# Reshaping a minibinder against a bacterial growth inhibitor

The binder covers a surface of its target, a bacterial growth inhibitor, made up of a strand edge, neighbouring loops and part of a helix. Hydrophobic side chains lie there alongside charged ones.

The target sequence is: MTSTVELGEVYVCVFPFTSGQAAKARPVLVLMDLGPDCLVCRITSVPHRGFLDLPVANWQEAGLEKPSTIRLSRLVTVEKPLLRLRIGRLAREDFDRVRALWNEKFRL

The starting minibinder, 63 residues long, is: MKFLSEKVKKVGDDRYDVELGFNLNPKGKEPFYVFTFMNIPRKEIPGAEKRAARTLKEFIKQR

A model of the two together, with the target as the first chain:
């Protein structure tokens, strides 16, 4: 039922149909293993410069096909079977920036 | 952390996307986090806010 995923891994996630749109495969960044589910955030090739948007410096090393942005403010809980293919892992520089961002911005 | 909004969108037969907005910066003017439960049945919609908030708090504490 459950397999282990690691923080910083990049997967292709197949999202079910929404509002008549065809199911689409999109890259996501793994944030937490929740057992049967996984917390992920979206990675998009559309530029964004919001509070929690991080450009991926080493997008090719991460397995991405285009310059991309991590949208840390767009969190999704998905069942692990929807993570169809592991395509990579963030380079250390990009991983460190993600960790620094949430440690700095998300104080309780 | 302040819960600001809930949007429920039917995406199939007894399937819903529940999008929850949270403000993690009290001085901010709009939701900073959007947390989505994708493709869940109607019976899982109640309590979505608490589940999302708990997960988000755990994520923030992770190093």

Every structure and binding change here is a computer prediction, not a measurement. Each round is compared with the baseline, the best design so far, and all substitutions are in the binder.

1. Are tyrosine 33 to valine and threonine 36 to leucine likely to strengthen binding? Yes, likely, and both enter the baseline. Tyr33 rests against the target's Leu52, Leu75 and Phe106, whereas Val33 only grazes the surface. Position 36 trades backbone hydrogen bonds with target Leu75 and Thr77 for packing against them. The pose shifts too, so the gain may reflect a reseated strand, and neither substitution can take sole credit.

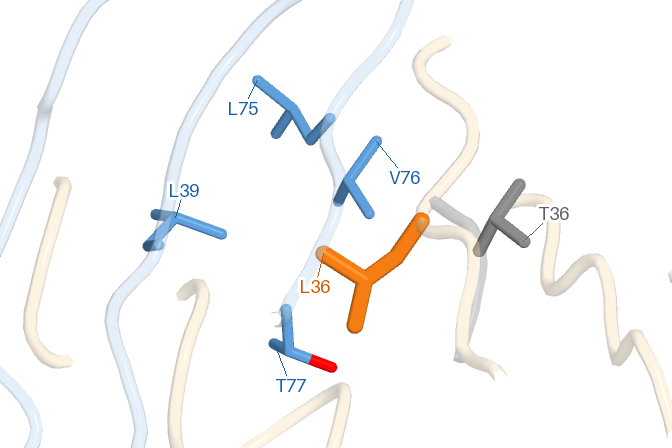
Threonine 36 to leucine near target Leu75, Val76 and Thr77, with the old side chain gray, the new one orange and target residues blue. Each close-up shows one of several predicted models, with close polar atoms joined by dashes; the description keeps to bonds found in a majority of the models.

2. After phenylalanine 32 to valine, how well does the binder bind? Probably far better, and Val32 is carried forward. It keeps the ring's contacts with target Phe51, Lys105 and Phe106 but gives up Leu52 and Trp102, while binder Val34 gains target Leu75 and Phe106. A compact side chain seems to fit this crowded spot better.

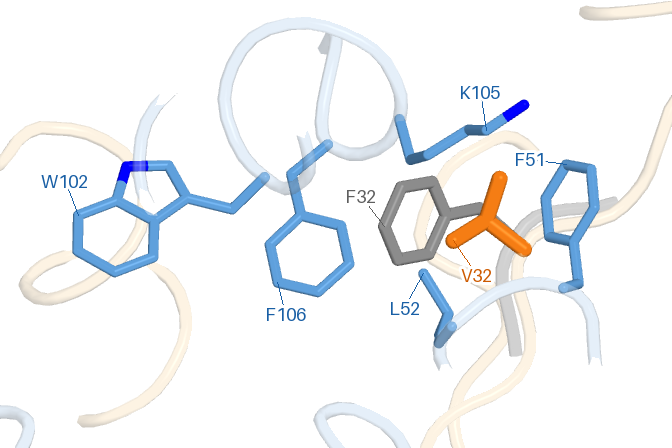
Phenylalanine 32 to valine near target Phe51, Lys105 and Phe106.

3. Would phenylalanine 37 to glutamate help or hurt? It is predicted to help, and joins the baseline. Phe37 lies against target Thr18, Arg74 and Val76. Glu37 still touches Val76 and keeps the backbone hydrogen bonds to target Leu75 and Thr77, but adds salt bridges to Arg42 and Arg74. Binder Glu19 also pairs with that Arg74. Matching the positive patch plausibly explains the gain.

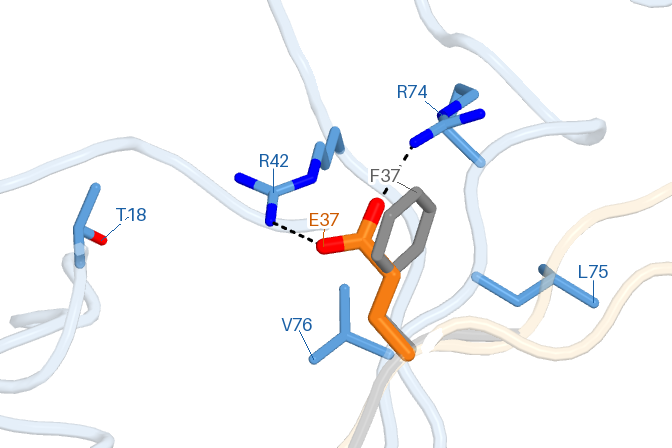
Phenylalanine 37 to glutamate beside target Arg42, Arg74 and Val76.

4. Does valine 32 to tryptophan strengthen binding? No, predicted binding gets much weaker, so valine stays. Tryptophan touches target Phe51 and Phe106, as valine does, and adds Lys105. However, binder Val34 loses target Leu75 and Phe106, and binder Phe59 also loses Phe106. The bulky ring may prop its neighbours away from the surface.

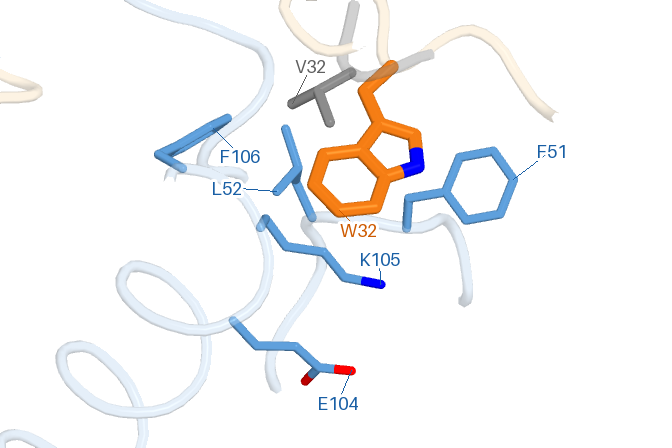
Valine 32 to tryptophan beside target Phe51, Lys105 and Phe106.

5. Would you expect asparagine 39 to leucine to loosen the binder's hold? No, the modelled hold is about the same, and the baseline stands. Asn39, on the third strand, only brushes target Phe17, while leucine settles against Pro16. Binder Arg15 gains a salt bridge to target Glu79, but the binder's helix loses contacts with target Leu34 and Leu108, perhaps cancelling any benefit.

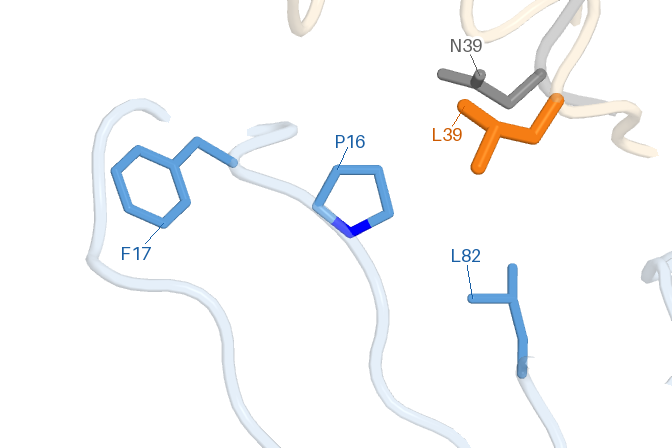
Asparagine 39 to leucine near target Pro16 and Phe17.

6. Which verdict describes the binding consequence of lysine 9 to glutamate? None, by prediction, so the substitution is left behind. Lys9, on the first strand, hydrogen bonds to target Ser19, whereas glutamate finds no lasting partner. That bond appears to be worth little, as is common where water can compete.

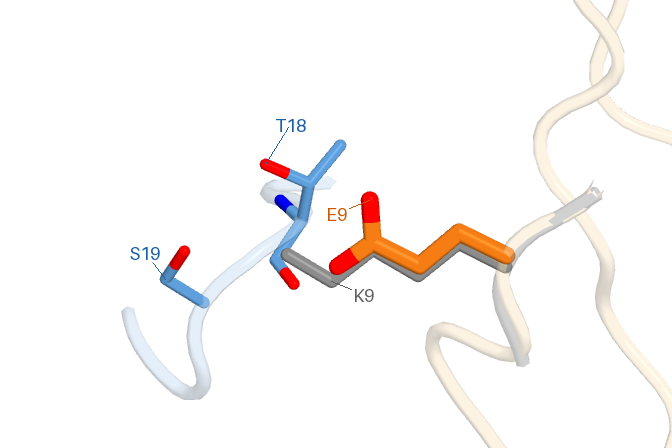
Lysine 9 to glutamate near target Thr18 and Ser19.

7. Is glutamate 37 to valine likely to strengthen binding? No, it probably weakens it, and Glu37 remains. Valine preserves the backbone bonds to target Leu75 and Thr77 but loses the salt bridges to Arg42 and Arg74 and the contact with Val76. Short and uncharged, it apparently offers nothing in exchange.

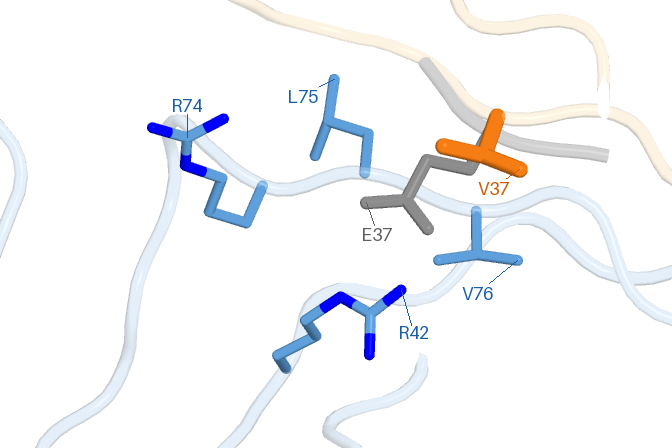
Glutamate 37 to valine beside target Arg42, Arg74 and Val76.

8. After proline 41 to lysine and glutamate 58 to lysine, how well does the binder bind? Probably about as well as before, and neither is kept. Loop position 41 has no stable target contact either way. Helix position 58 leans on target Met32 with either charge, suggesting that this contact relies on the side chain's carbon stem.

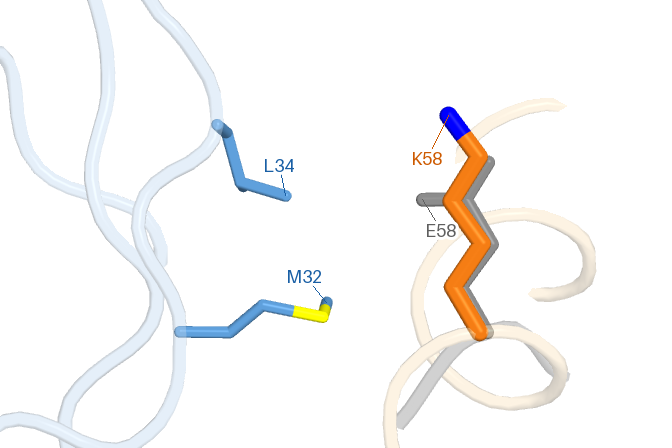
Glutamate 58 to lysine near target Met32 and Leu34.

9. Would lysine 10 to phenylalanine help or hurt? Neither, really, in the prediction, so Lys10 stays. Neither residue at this first-strand position keeps in touch with the target, so the ring presumably has nothing there to bury itself against.

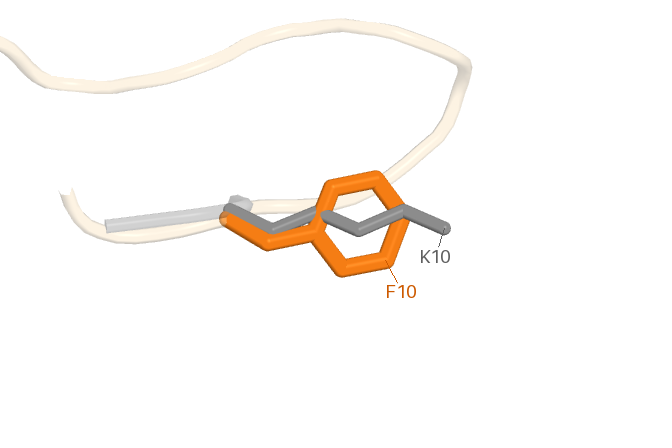
Lysine 10 to phenylalanine, with no target residue close enough to be drawn.

10. Do valine 33 to isoleucine and phenylalanine 59 to leucine strengthen binding? No, computed binding stays about the same, and the baseline is unchanged. Position 33 still just skims target Leu52 and Ser73. On the binder's helix, Leu59 loses the ring's contacts with target Leu31, Met32 and Phe106 but retains Leu39 and Trp102, which may be enough in this pairing.

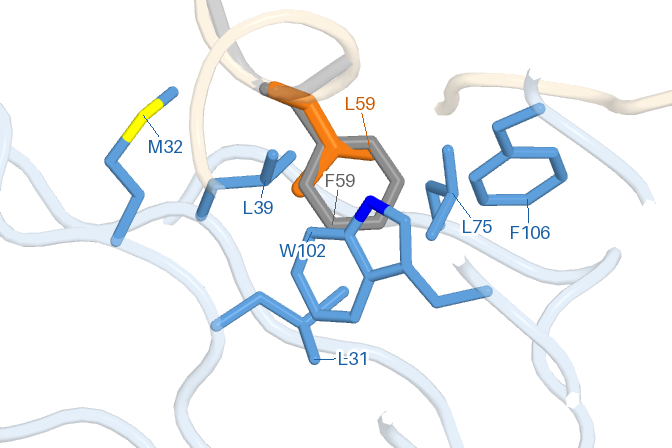
Phenylalanine 59 to leucine among target Leu31, Met32, Leu39, Trp102 and Phe106.

11. Would you expect valine 32 to phenylalanine with glutamate 58 to valine to loosen the hold? Yes, the predicted hold loosens greatly, and both are dropped. Position 32 exchanges target Phe51 for Leu52, position 58 still meets target Met32, and binder Gln62 loses target Leu31 and Trp102. Rounds 2 and 4 point to bulk at 32 as the likely cause, though Val58 may contribute.

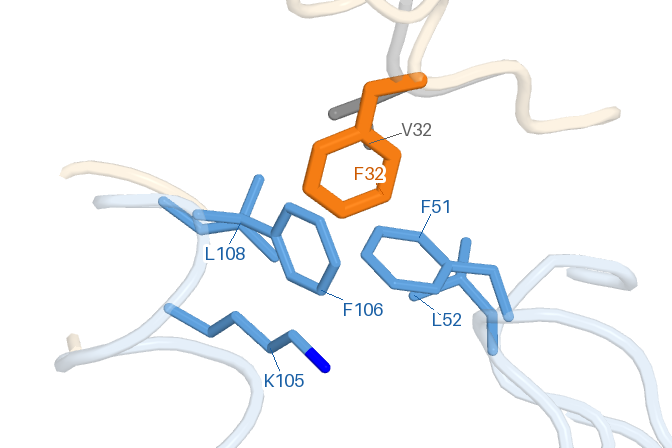
Valine 32 to phenylalanine near target Phe51, Leu52 and Phe106.

12. What verdict sums up the binding effect of leucine 56 to serine? Decline, and a large one is predicted, so Leu56 stays. Leucine scarcely reaches target Leu75, yet the serine variant cannot be placed reliably on the target, leaving its contacts unknown. Perhaps leucine supports the binder's own fold, a job that a small polar residue would do poorly.

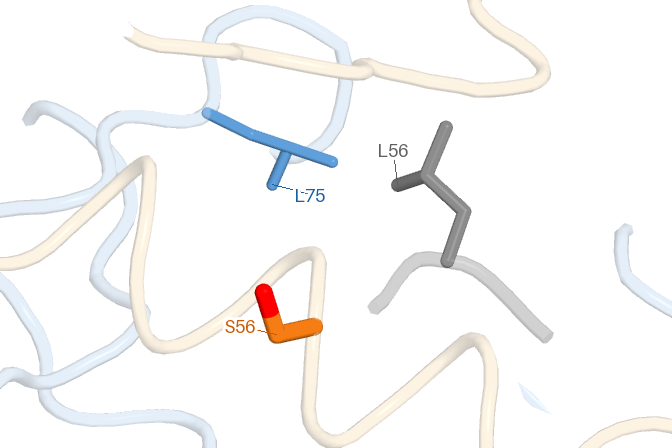
Leucine 56 to serine near target Leu75, with the variant laid onto the earlier design's pose.

13. Are asparagine 23 to glutamate and phenylalanine 59 to leucine likely to strengthen binding? No, they probably weaken it, and neither is adopted. Position 23, on the second strand, has no settled target contact before or after. Leu59 loses target Met32 and Phe106, while binder Val34, Ile60 and Gln62 each lose some packing. Since Leu59 is tolerated with a different partner in round 10, the blame cannot be assigned cleanly.

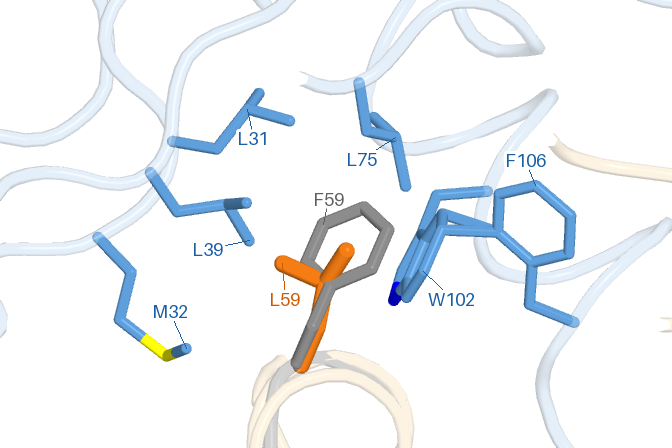
Phenylalanine 59 to leucine beside target Met32, Leu39, Trp102 and Phe106.

14. After glutamate 37 to tryptophan, how well does the binder bind? Probably about as well as before, so glutamate is retained. The salt bridges to target Arg42 and Arg74 vanish, but tryptophan keeps the backbone bonds and the contact with target Val76, and reaches Phe15. That extra packing, which neither phenylalanine nor valine shows here, may make up for the missing charge.

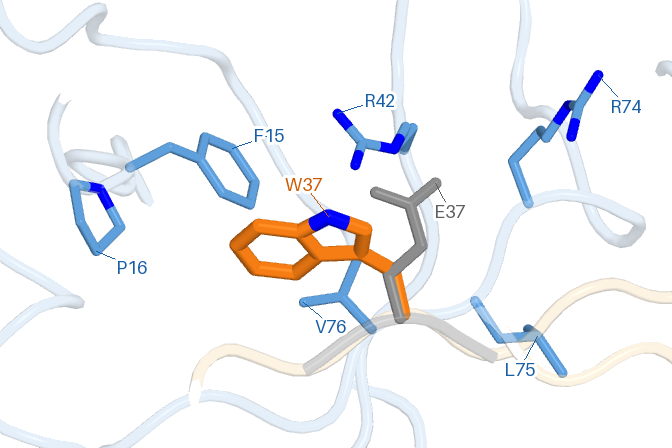
Glutamate 37 to tryptophan near target Phe15, Arg42, Arg74 and Val76.

15. Would asparagine 25 to glutamate with glutamate 30 to proline help or hurt? The pair is expected to hurt, and is set aside. Both sit in a binder loop. Position 25 hardly meets target Leu108 in either form, while Pro30 loses the contact that Glu30 makes with target Phe51. That loss or proline's rigidity could matter, but neither substitution is tested alone.

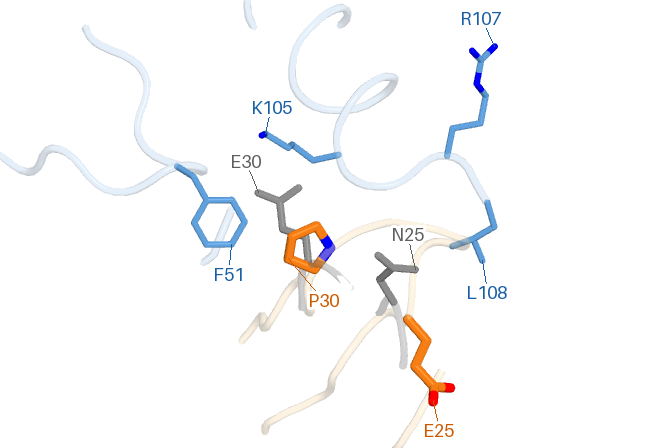
Glutamate 30 to proline and asparagine 25 to glutamate near target Phe51 and Leu108.

16. Does isoleucine 60 to leucine strengthen binding? No, modelled binding stays about the same, and Ile60 remains. Isoleucine reaches from the helix to target Phe106 and Leu108, while leucine meets only Phe106. The contact with the target's terminal leucine seems dispensable.

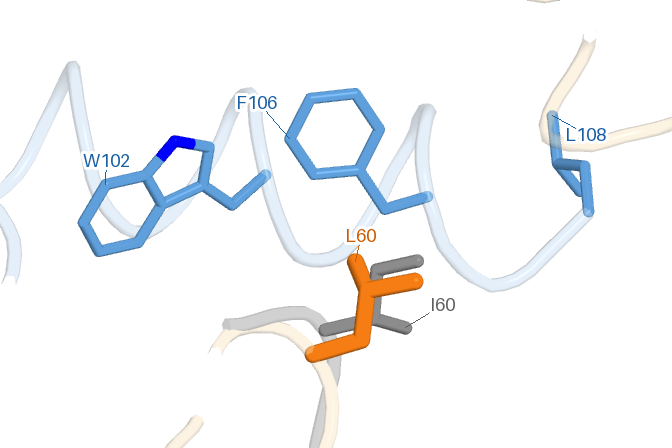
Isoleucine 60 to leucine near target Phe106 and Leu108.

The best design overall comes from round 3 and is predicted to bind far better than the start, with a confidently modelled interface. It carries Val32, Val33, Leu36 and Glu37.

Its sequence is: MKFLSEKVKKVGDDRYDVELGFNLNPKGKEPVVVFLEMNIPRKEIPGAEKRAARTLKEFIKQR

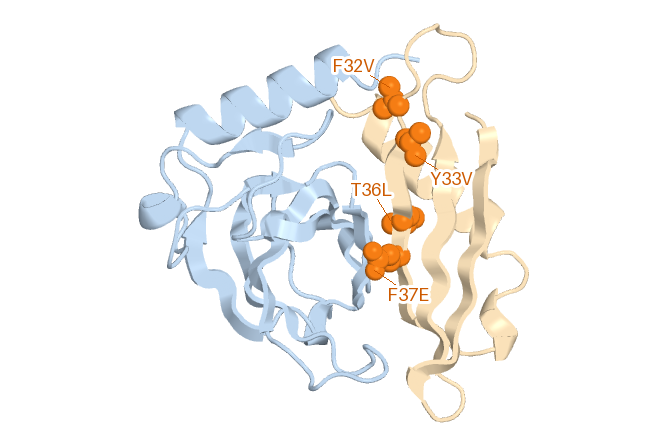
The whole final complex, with the target pale blue, the binder pale orange and side chains that differ from the start as orange spheres.

The predictions favor a binder whose third strand pairs with the target's backbone, through position 35 to target Ser73 and Leu75 and position 37 to target Leu75 and Thr77. At 37 they favor glutamate facing target Arg42 and Arg74, with tryptophan a comparable alternative. They prefer compact valine at 32, against target Phe51 and Phe106, and Val33 with Leu36 as a pair. On the binder's helix, hydrophobic side chains at 59 and 60 cover the patch around target Leu39, Trp102 and Phe106, and leucine is worth keeping at 56. The predictions argue against large aromatic rings at 32, valine or phenylalanine at 37 and serine at 56, and against combining Glu23 with Leu59 or Glu25 with Pro30.